Nanobody variants against a PD-(D/E)XK endonuclease-like protein

The target is a PD-(D/E)XK endonuclease-like domain-containing protein from Eubacteriales. The site spans a stretch of helices and connecting loop, a neighboring loop bearing tyrosine and threonine, and a lysine from later in the chain.

Target sequence: MGMTVEVPELPELTFDEASHIYRLNGDIIPSVSKLMEPLKDQCYGGISKRTLENAAIKGSAVHNSIENWIKFGIDDIPSEHRGYFNGFVEWWKQYKPRVFGSEVRIYHKLMRYGGTIDLLCEIGGLLELIDFKTTYTLLEMACGVQLEAYSQALISHGITPQRKHILHLKKDGKWSFREFPAKDPARCRVVGALKCLYDYEQSYK

The starting binder, a 115-residue nanobody: QLQLVESGGGLVQAGGSMRLSCAASRNIDDLGMGWHRQAPGKQRELVAKIFVLILDYADSVKGRFTISRDNTKNTVYLQMNSLKVEDTAVYYCAAYDYDTDEEYWGQGTQVTVSS

Structure prediction before any mutation:
């Protein structure tokens, strides 16, 4: 008998896709992406806003098509992004994940930040937390902290991932599957520091 | 349209060094840039990528190769040190444009490492 993980229904958490705002019982809370800004800004500061927006649009389109395929078996990928989706399908054939949730909205009960987990699944008898990336390069520094933030949010709800990965999907249909440590105290402290910084900045608004 | 022209390839003895250059026909500030290589009878493989300040290397070249860029000259470089016979390949410059979602490739330059 395989592992069973019950993904909680969290009616207290809402997400507005247009504004990318999470609310917990009506109160705005920062997203994991928002918390990551100080780390990402150090690396992306020379890039135009238009280019960053186009990257975000591509990422969202690919993520949405993957979710539709996982949940409903629908292949609705725009033709210009076909390679990324094909890479996901090839990864799926090789690893054969048993899905507990895709596009899982979660928040950290104590730290009060929210996010959306791309995939929570079983591979080889282990609970996997997986985030998909379609970026040209992989910013591992930020990816590790992002995965830790999701993991800590899950842990606050009694769900402990045993493995964490980035699935890096590429335009040509190739992919890489990068593992990060299941427990990472250093990155956990970084998540705490980023939330502390966010709270401090908000106290002056 | 973007044109990429590689230069700097040639013959080098094992243990030696070589620097490849890739000149772009326009501004590269917002582009992902990279080097790939294809050895005889093998598939083309990633060597190194750079986007803004983010670097990514193939495991086989980490610590030996360095990708860099000079945006004022619209040029990307690959410094190759401690060269091995296994590094023999045609090296291709590549670029990715998020605004058009297109990839661009140079014509390639031959690197031959002799023992």
């Amino acid at each position: 008998m395989g592992m069973t993980v019950e993904v909680p229904e969290l009616p207290e958490l809402t997400f507005d896709e247009a504004s990318h705002i999470y609310r917990l019982n009506g109160d705005i809370i920062p997203s994991v992406s928002k918390l990551m800004e100080p780390l990402k800004d150090q690396c992306y500061g020379g890039i135009s806003k238009r280019t960053l927006e186009n990257a975000a649009i591509k990422g969202s389109a690919v993520h949405n098509s993957i979710e539709n395929w996982i949940k409903f078996g629908i292949d609705d990928i725009p033709s210009e992004h076909r390679g990324y989706f094909n890479g996901f399908v090839e990864w799926w054939k090789q690893y054969k994940p048993r899905v507990f949730g895709s596009e899982v909205r979660i928040y950290h009960k104590l730290m009060r930040y929210g996010g959306t987990i791309d995939l929570l699944c079983e591979i080889g008898g282990l609970l996997e937390l997986i985030d998909f990336k379609t970026t040209y390069t992989l910013l591992e520094m930020a990816c590790g902290v992002q995965l830790e933030a999701y993991s800590q949010a899950l842990i606050s709800h009694g769900i402990t991932p045993q493995r964490k990965h980035i699935l890096h999907l590429k335009k040509d249909g190739k992919w890489s599957f990068r593992e990060f440590p299941a427990k990472d105290p250093a990155r956990c402290r970084v998540v705490g520091a980023l939330k502390c910084l966010y709270d401090y900045e908000q106290s002056y608004k | 349209q973007l044109q990429l022209v590689e230069s700097g390839g040639g013959l080098v003895q094992a243990g030696g060094s070589m620097r490849l250059s890739c000149a772009a026909s326009r501004n590269i500030d917002d582009l992902g840039m990279g080097w790939h290589r294809q050895a005889p009878g093998k598939q083309r493989e990633l060597v190194a990528k750079i986007f803004v300040l983010i670097l990514d290397y193939a495991d086989s070249v980490k610590g030996r190769f360095t990708i860099s860029r000079d945006n004022t000259k619209n040029t990307v470089y690959l410094q190759m040190n401690s060269l091995k016979v296994e590094d023999t390949a045609v090296y291709y410059c590549a670029a990715y444009d998020y605004d058009t979602d297109e990839e661009y490739w140079g014509q390639g330059t031959q690197v031959t490492v002799s023992s």

Numbering is sequential along each chain rather than by an antibody scheme. All structures here are models, and the effects on binding are computed from them, not measured.

At the start, the binder's CDR1 meets target I47, S48 and T51, CDR2 lies against target C43, Y44, I47 and the loop around T137, and CDR3 reaches from the helix carrying K58 to Y136 and K171. Each variant is made from and compared with the parent, the best design so far.

For the D30F variant, predicted binding affinity declines. In the parent, this CDR1 aspartate rests against target I47 and T51 and hydrogen bonds to S48 and T51. A phenyl ring cannot make those bonds, which may account for the decline, but the variant has no reliable pose from which to read new contacts. D30 stays.

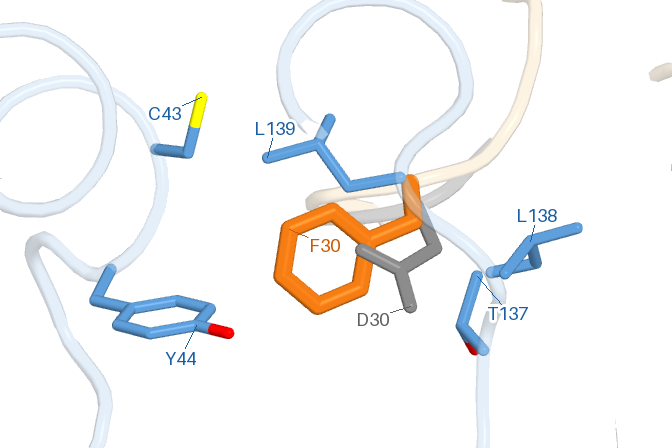
D30F, with the old binder laid onto the new pose, showing the old side chain in gray, the new one in orange and target C43, Y44, T137, L138 and L139 in blue. Dashes in these pictures mark polar contacts in a single prediction; the text counts only contacts that most of the models share.

Think of Y96D as a downgrade to predicted binding. The CDR3 tyrosine hydrogen bonds to target K58 and lies against Y136 and K171. An aspartate might seem a good match for the lysines, but it probably lacks the reach and surface of the ring. That remains an inference, since the variant cannot be placed with confidence. The parent is retained.

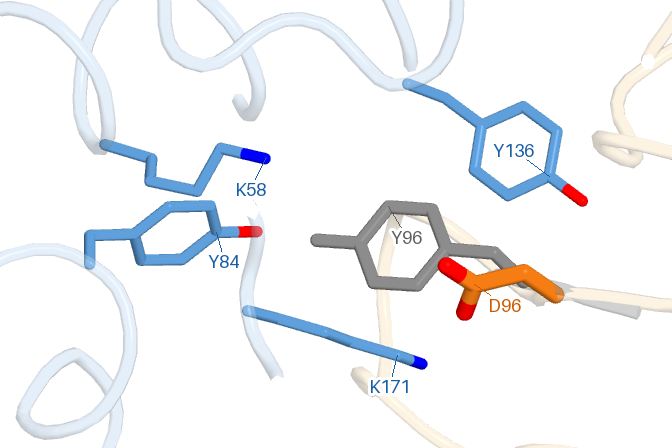
Y96D with target K58, Y84, Y136 and K171.

The consequence of V52G is greatly strengthened binding in the model. The CDR2 valine sits against target Y44 and I47, whereas glycine only grazes C43 and I47. Elsewhere, binder D30 shifts its packing from target I47 to S48, and binder D99 settles against T51. Removing the branched side chain may relieve crowding or free the backbone, letting the other loops seat better. This variant becomes the parent.

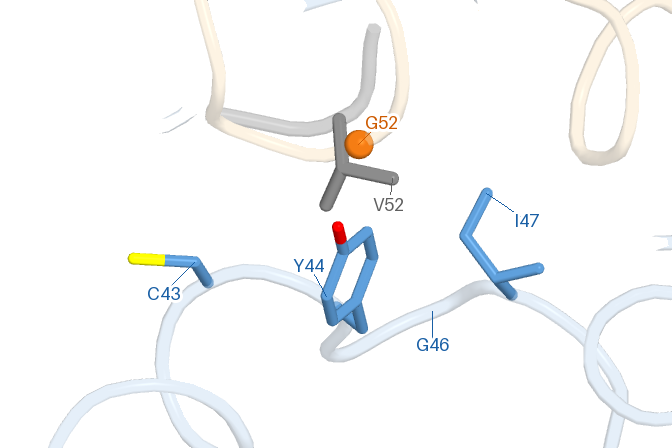
V52G with target C43, Y44, G46 and I47.

As a result of E103D, the binder gains predicted affinity. Glutamate at this CDR3 position already touches target K171; aspartate keeps that contact and adds a salt bridge. The charge is the same, so the likely benefit is geometric, with the shorter side chain holding its carboxylate where the lysine can pair with it. The replacement is carried forward.

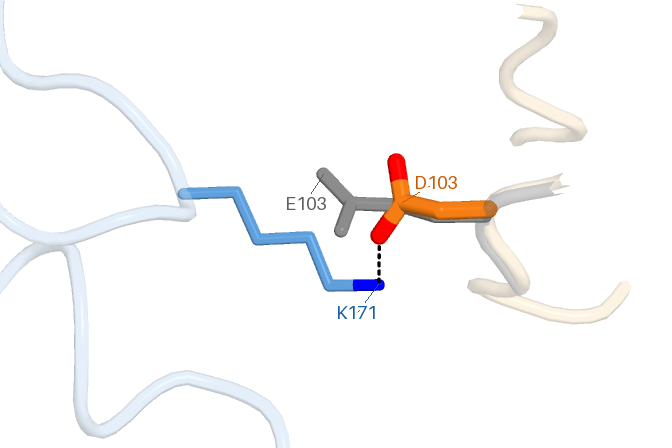
E103D with target K171.

Affinity for the target after M33I is predicted to be about unchanged. Methionine and isoleucine at this CDR1 position both make only glancing contact with target Y136. Binder K49 picks up packing against target T137 while binder D56 loses it, apparently an even trade. The parent keeps M33.

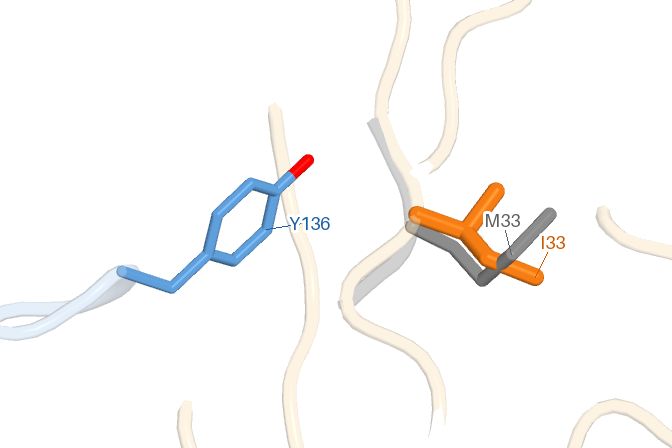
M33I with target Y136.

For the F51Y variant, computed affinity declines. Either ring at this CDR2 position lies against target Y44, I47 and T137, so the contacts do not explain the difference. One possibility is that the added hydroxyl is partly buried without a hydrogen-bond partner. Phenylalanine stays.

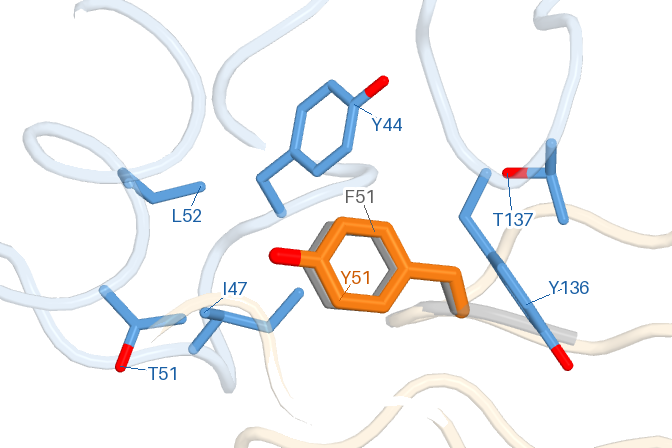
F51Y with target Y44, I47, T51, L52, Y136 and T137.

Think of T100D as a large downgrade to modelled binding. This CDR3 threonine has no persistent contact with the target, and the variant gives no dependable pose, so the cause is unclear. An extra negative charge between binder D99 and D101 could disturb an already acidic loop. The replacement is dropped.

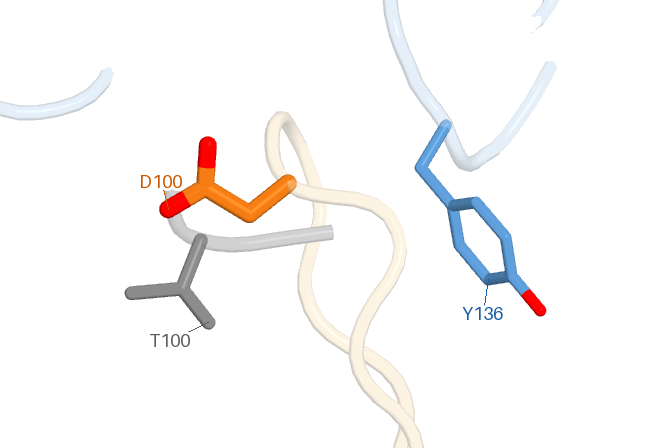
T100D, with the old binder laid onto the new pose and target Y136 drawn.

The consequence of I54S is stronger predicted binding. The CDR2 isoleucine nestles among target C43, Y44, T137 and L139, and serine gives up that packing for a hydrogen bond to T137. A small polar group seems to suit this spot better than a larger hydrophobic one, even though it touches less of the target. I54S joins V52G + E103D in the parent.

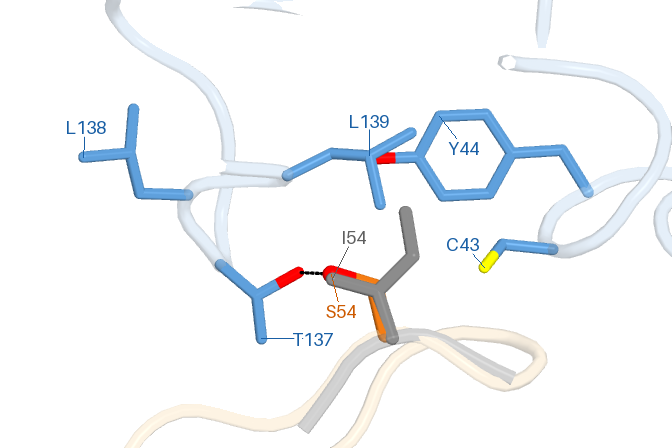
I54S with target C43, Y44, T137, L138 and L139.

As a result of D99L, computed affinity is neither clearly gained nor lost. The CDR3 aspartate forms a salt bridge with target R50, hydrogen bonds to T51 and N54, and leans on T51. Leucine instead lies against R50 and N54, while binder F51 gains contact with target T51. The new packing may offset the lost polar bonds, whose net worth is often modest when water competes for them. The parent keeps D99.

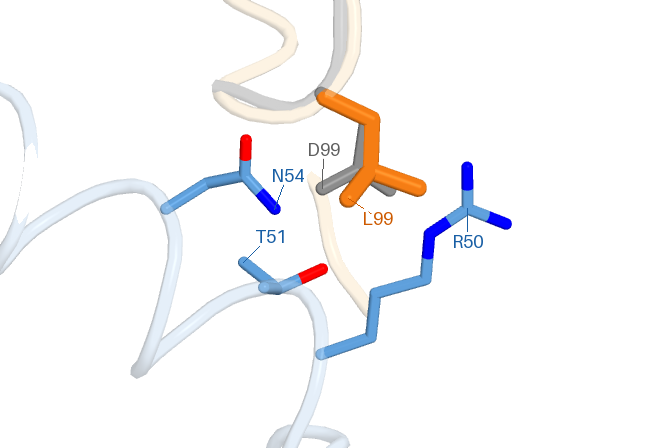
D99L with target R50, T51 and N54.

Affinity after I50Q is essentially unchanged in the model. Isoleucine and glutamine at this CDR2 position both just brush target Y136 and T137, which fits the indifference to polarity. Binder F51 gains contact with target Y136 without evident benefit, and the parent stands.

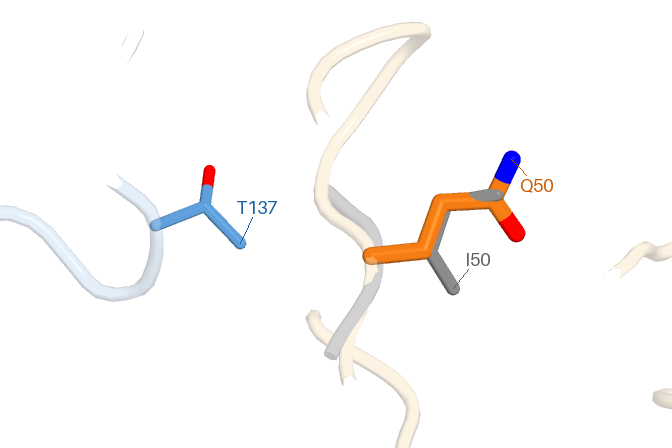
I50Q with target T137.

For the S54F variant, predicted affinity falls steeply. The replacement removes the hydroxyl that bonds to target T137, and no trustworthy pose emerges. With serine ranking above isoleucine and far above phenylalanine, the simplest reading is that this position rewards the hydrogen bond and has limited room. S54 stays.

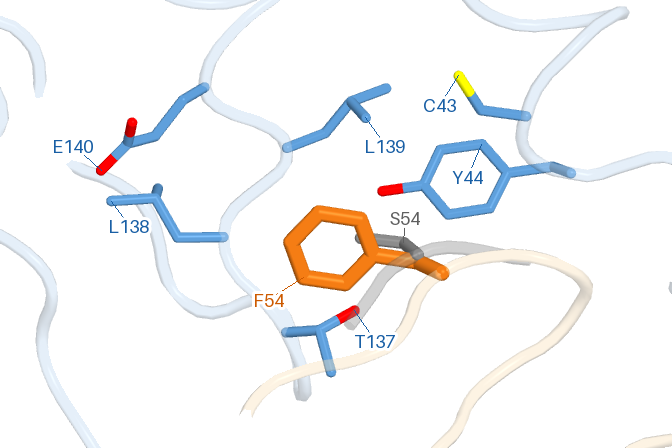
S54F with target C43, Y44, T137, L138, L139 and E140.

Think of G52V as a major downgrade to expected binding. Restoring valine brings back its packing against target Y44 and I47, and binder D30 and F51 regain contact with I47 and T137 respectively. However, the backbone hydrogen bond between binder L53 and target C43 disappears, as does the packing of binder D30 against S48 and D99 against T51. Glycine is thus favored in both backgrounds, perhaps because it lets the CDR2 backbone approach the target more closely. The parent keeps it.

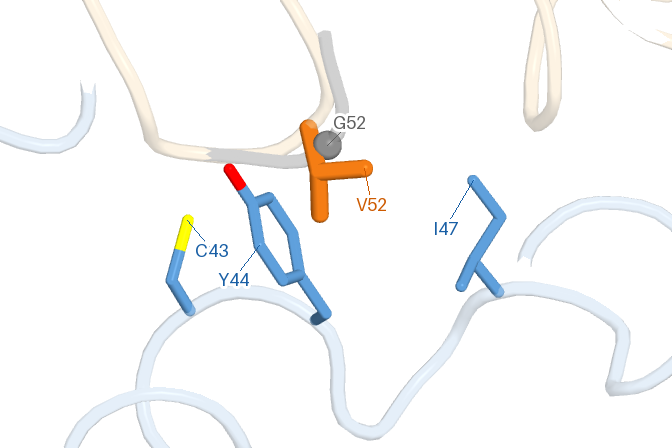
G52V with target C43, Y44 and I47.

The consequence of I50F is much weaker predicted binding. The isoleucine hardly reaches target Y136 and T137, and the variant's pose is too uncertain to interpret. Since glutamine is tolerated here, the rigid bulk of the ring is a plausible culprit, possibly displacing neighboring binder K49 and F51. I50 is retained.

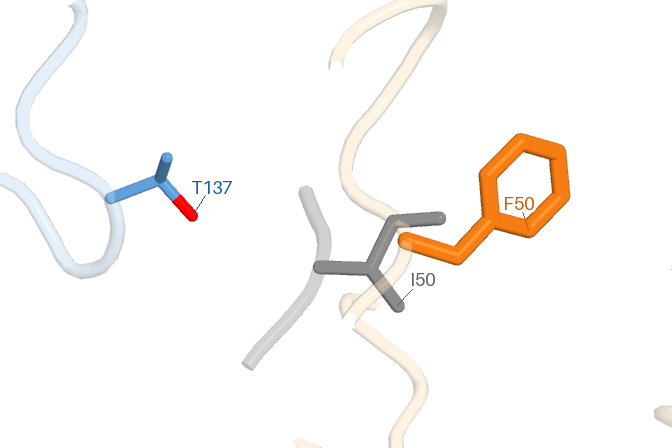
I50F with target T137.

As a result of Y98D, a great deal of computed affinity is lost. This CDR3 tyrosine spans the site, lying against target T51, A55, K58 and Y136 and hydrogen bonding to the Y136 backbone. Aspartate keeps contact with A55 and forms a salt bridge with K58, but loses the rest, and binder Y96 no longer bonds to K58. The charge pair apparently cannot substitute for a ring that ties helix and loop together. Y98 stays.

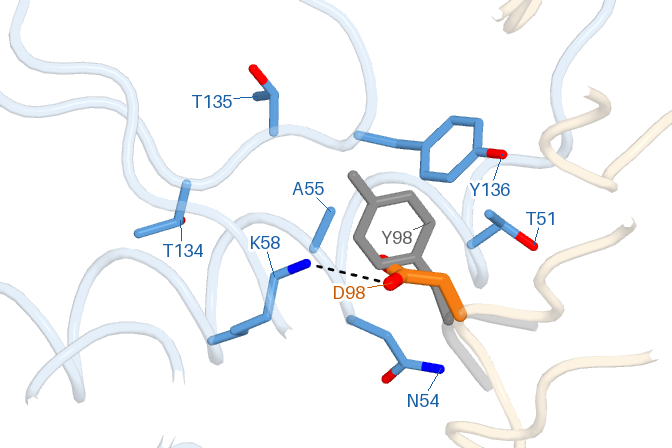
Y98D with target T51, N54, A55, K58, T134, T135 and Y136.

Affinity after D103Y is predicted to be reduced. Tyrosine keeps contact with target K171 and reaches Y136, but gives up the salt bridge. Binder M33 gains a backbone hydrogen bond to Y136, while binder Y96 and D99 lose packing against K171 and T51 respectively. Like the comparison with glutamate, this suggests that a well-placed charge is what counts here. D103 stays.

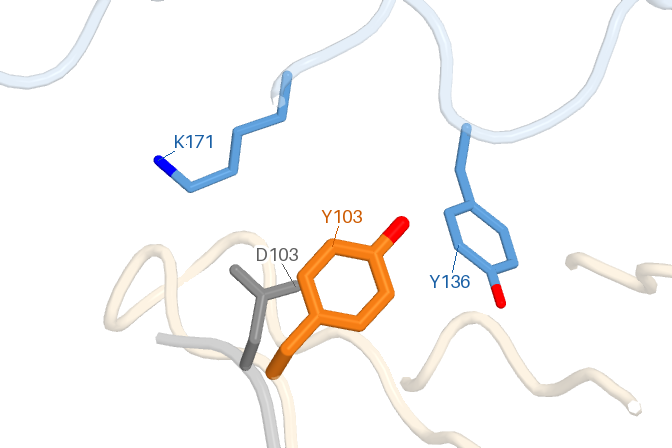
D103Y with target Y136 and K171.

The best design overall is V52G + I54S + E103D, which is predicted to bind far better than the start and has a confidently modelled interface.

Its sequence: QLQLVESGGGLVQAGGSMRLSCAASRNIDDLGMGWHRQAPGKQRELVAKIFGLSLDYADSVKGRFTISRDNTKNTVYLQMNSLKVEDTAVYYCAAYDYDTDEDYWGQGTQVTVSS

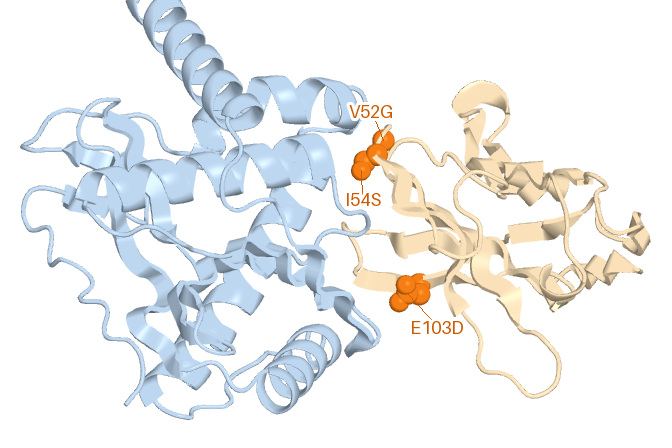
The whole final complex, with the target in pale blue, the binder in pale orange and the side chains that differ from the start as orange spheres.

The predictions favor a binder anchored by aromatic residues: Y98 between the target's K58 helix and Y136, Y96 against K58, Y136 and K171, and F51, without a hydroxyl, against Y44 and I47. Beside F51 they favor small residues, with glycine at 52, where the adjacent L53 backbone bonds to target C43, and serine at 54 to bond to T137. Binder K49 and D56 hold the backbone of that same target loop. Aspartates complete the interface, with D30 bonding to target S48 and T51, and D101 and D103 pairing with K171.

The models tolerate isoleucine at binder position 33, glutamine at 50 and leucine at 99. They disfavor added bulk at 52 or 54, phenylalanine at 30 or 50, loss of the salt bridge at 103, and aspartate at 96, 98 or 100, despite the lysines at this site.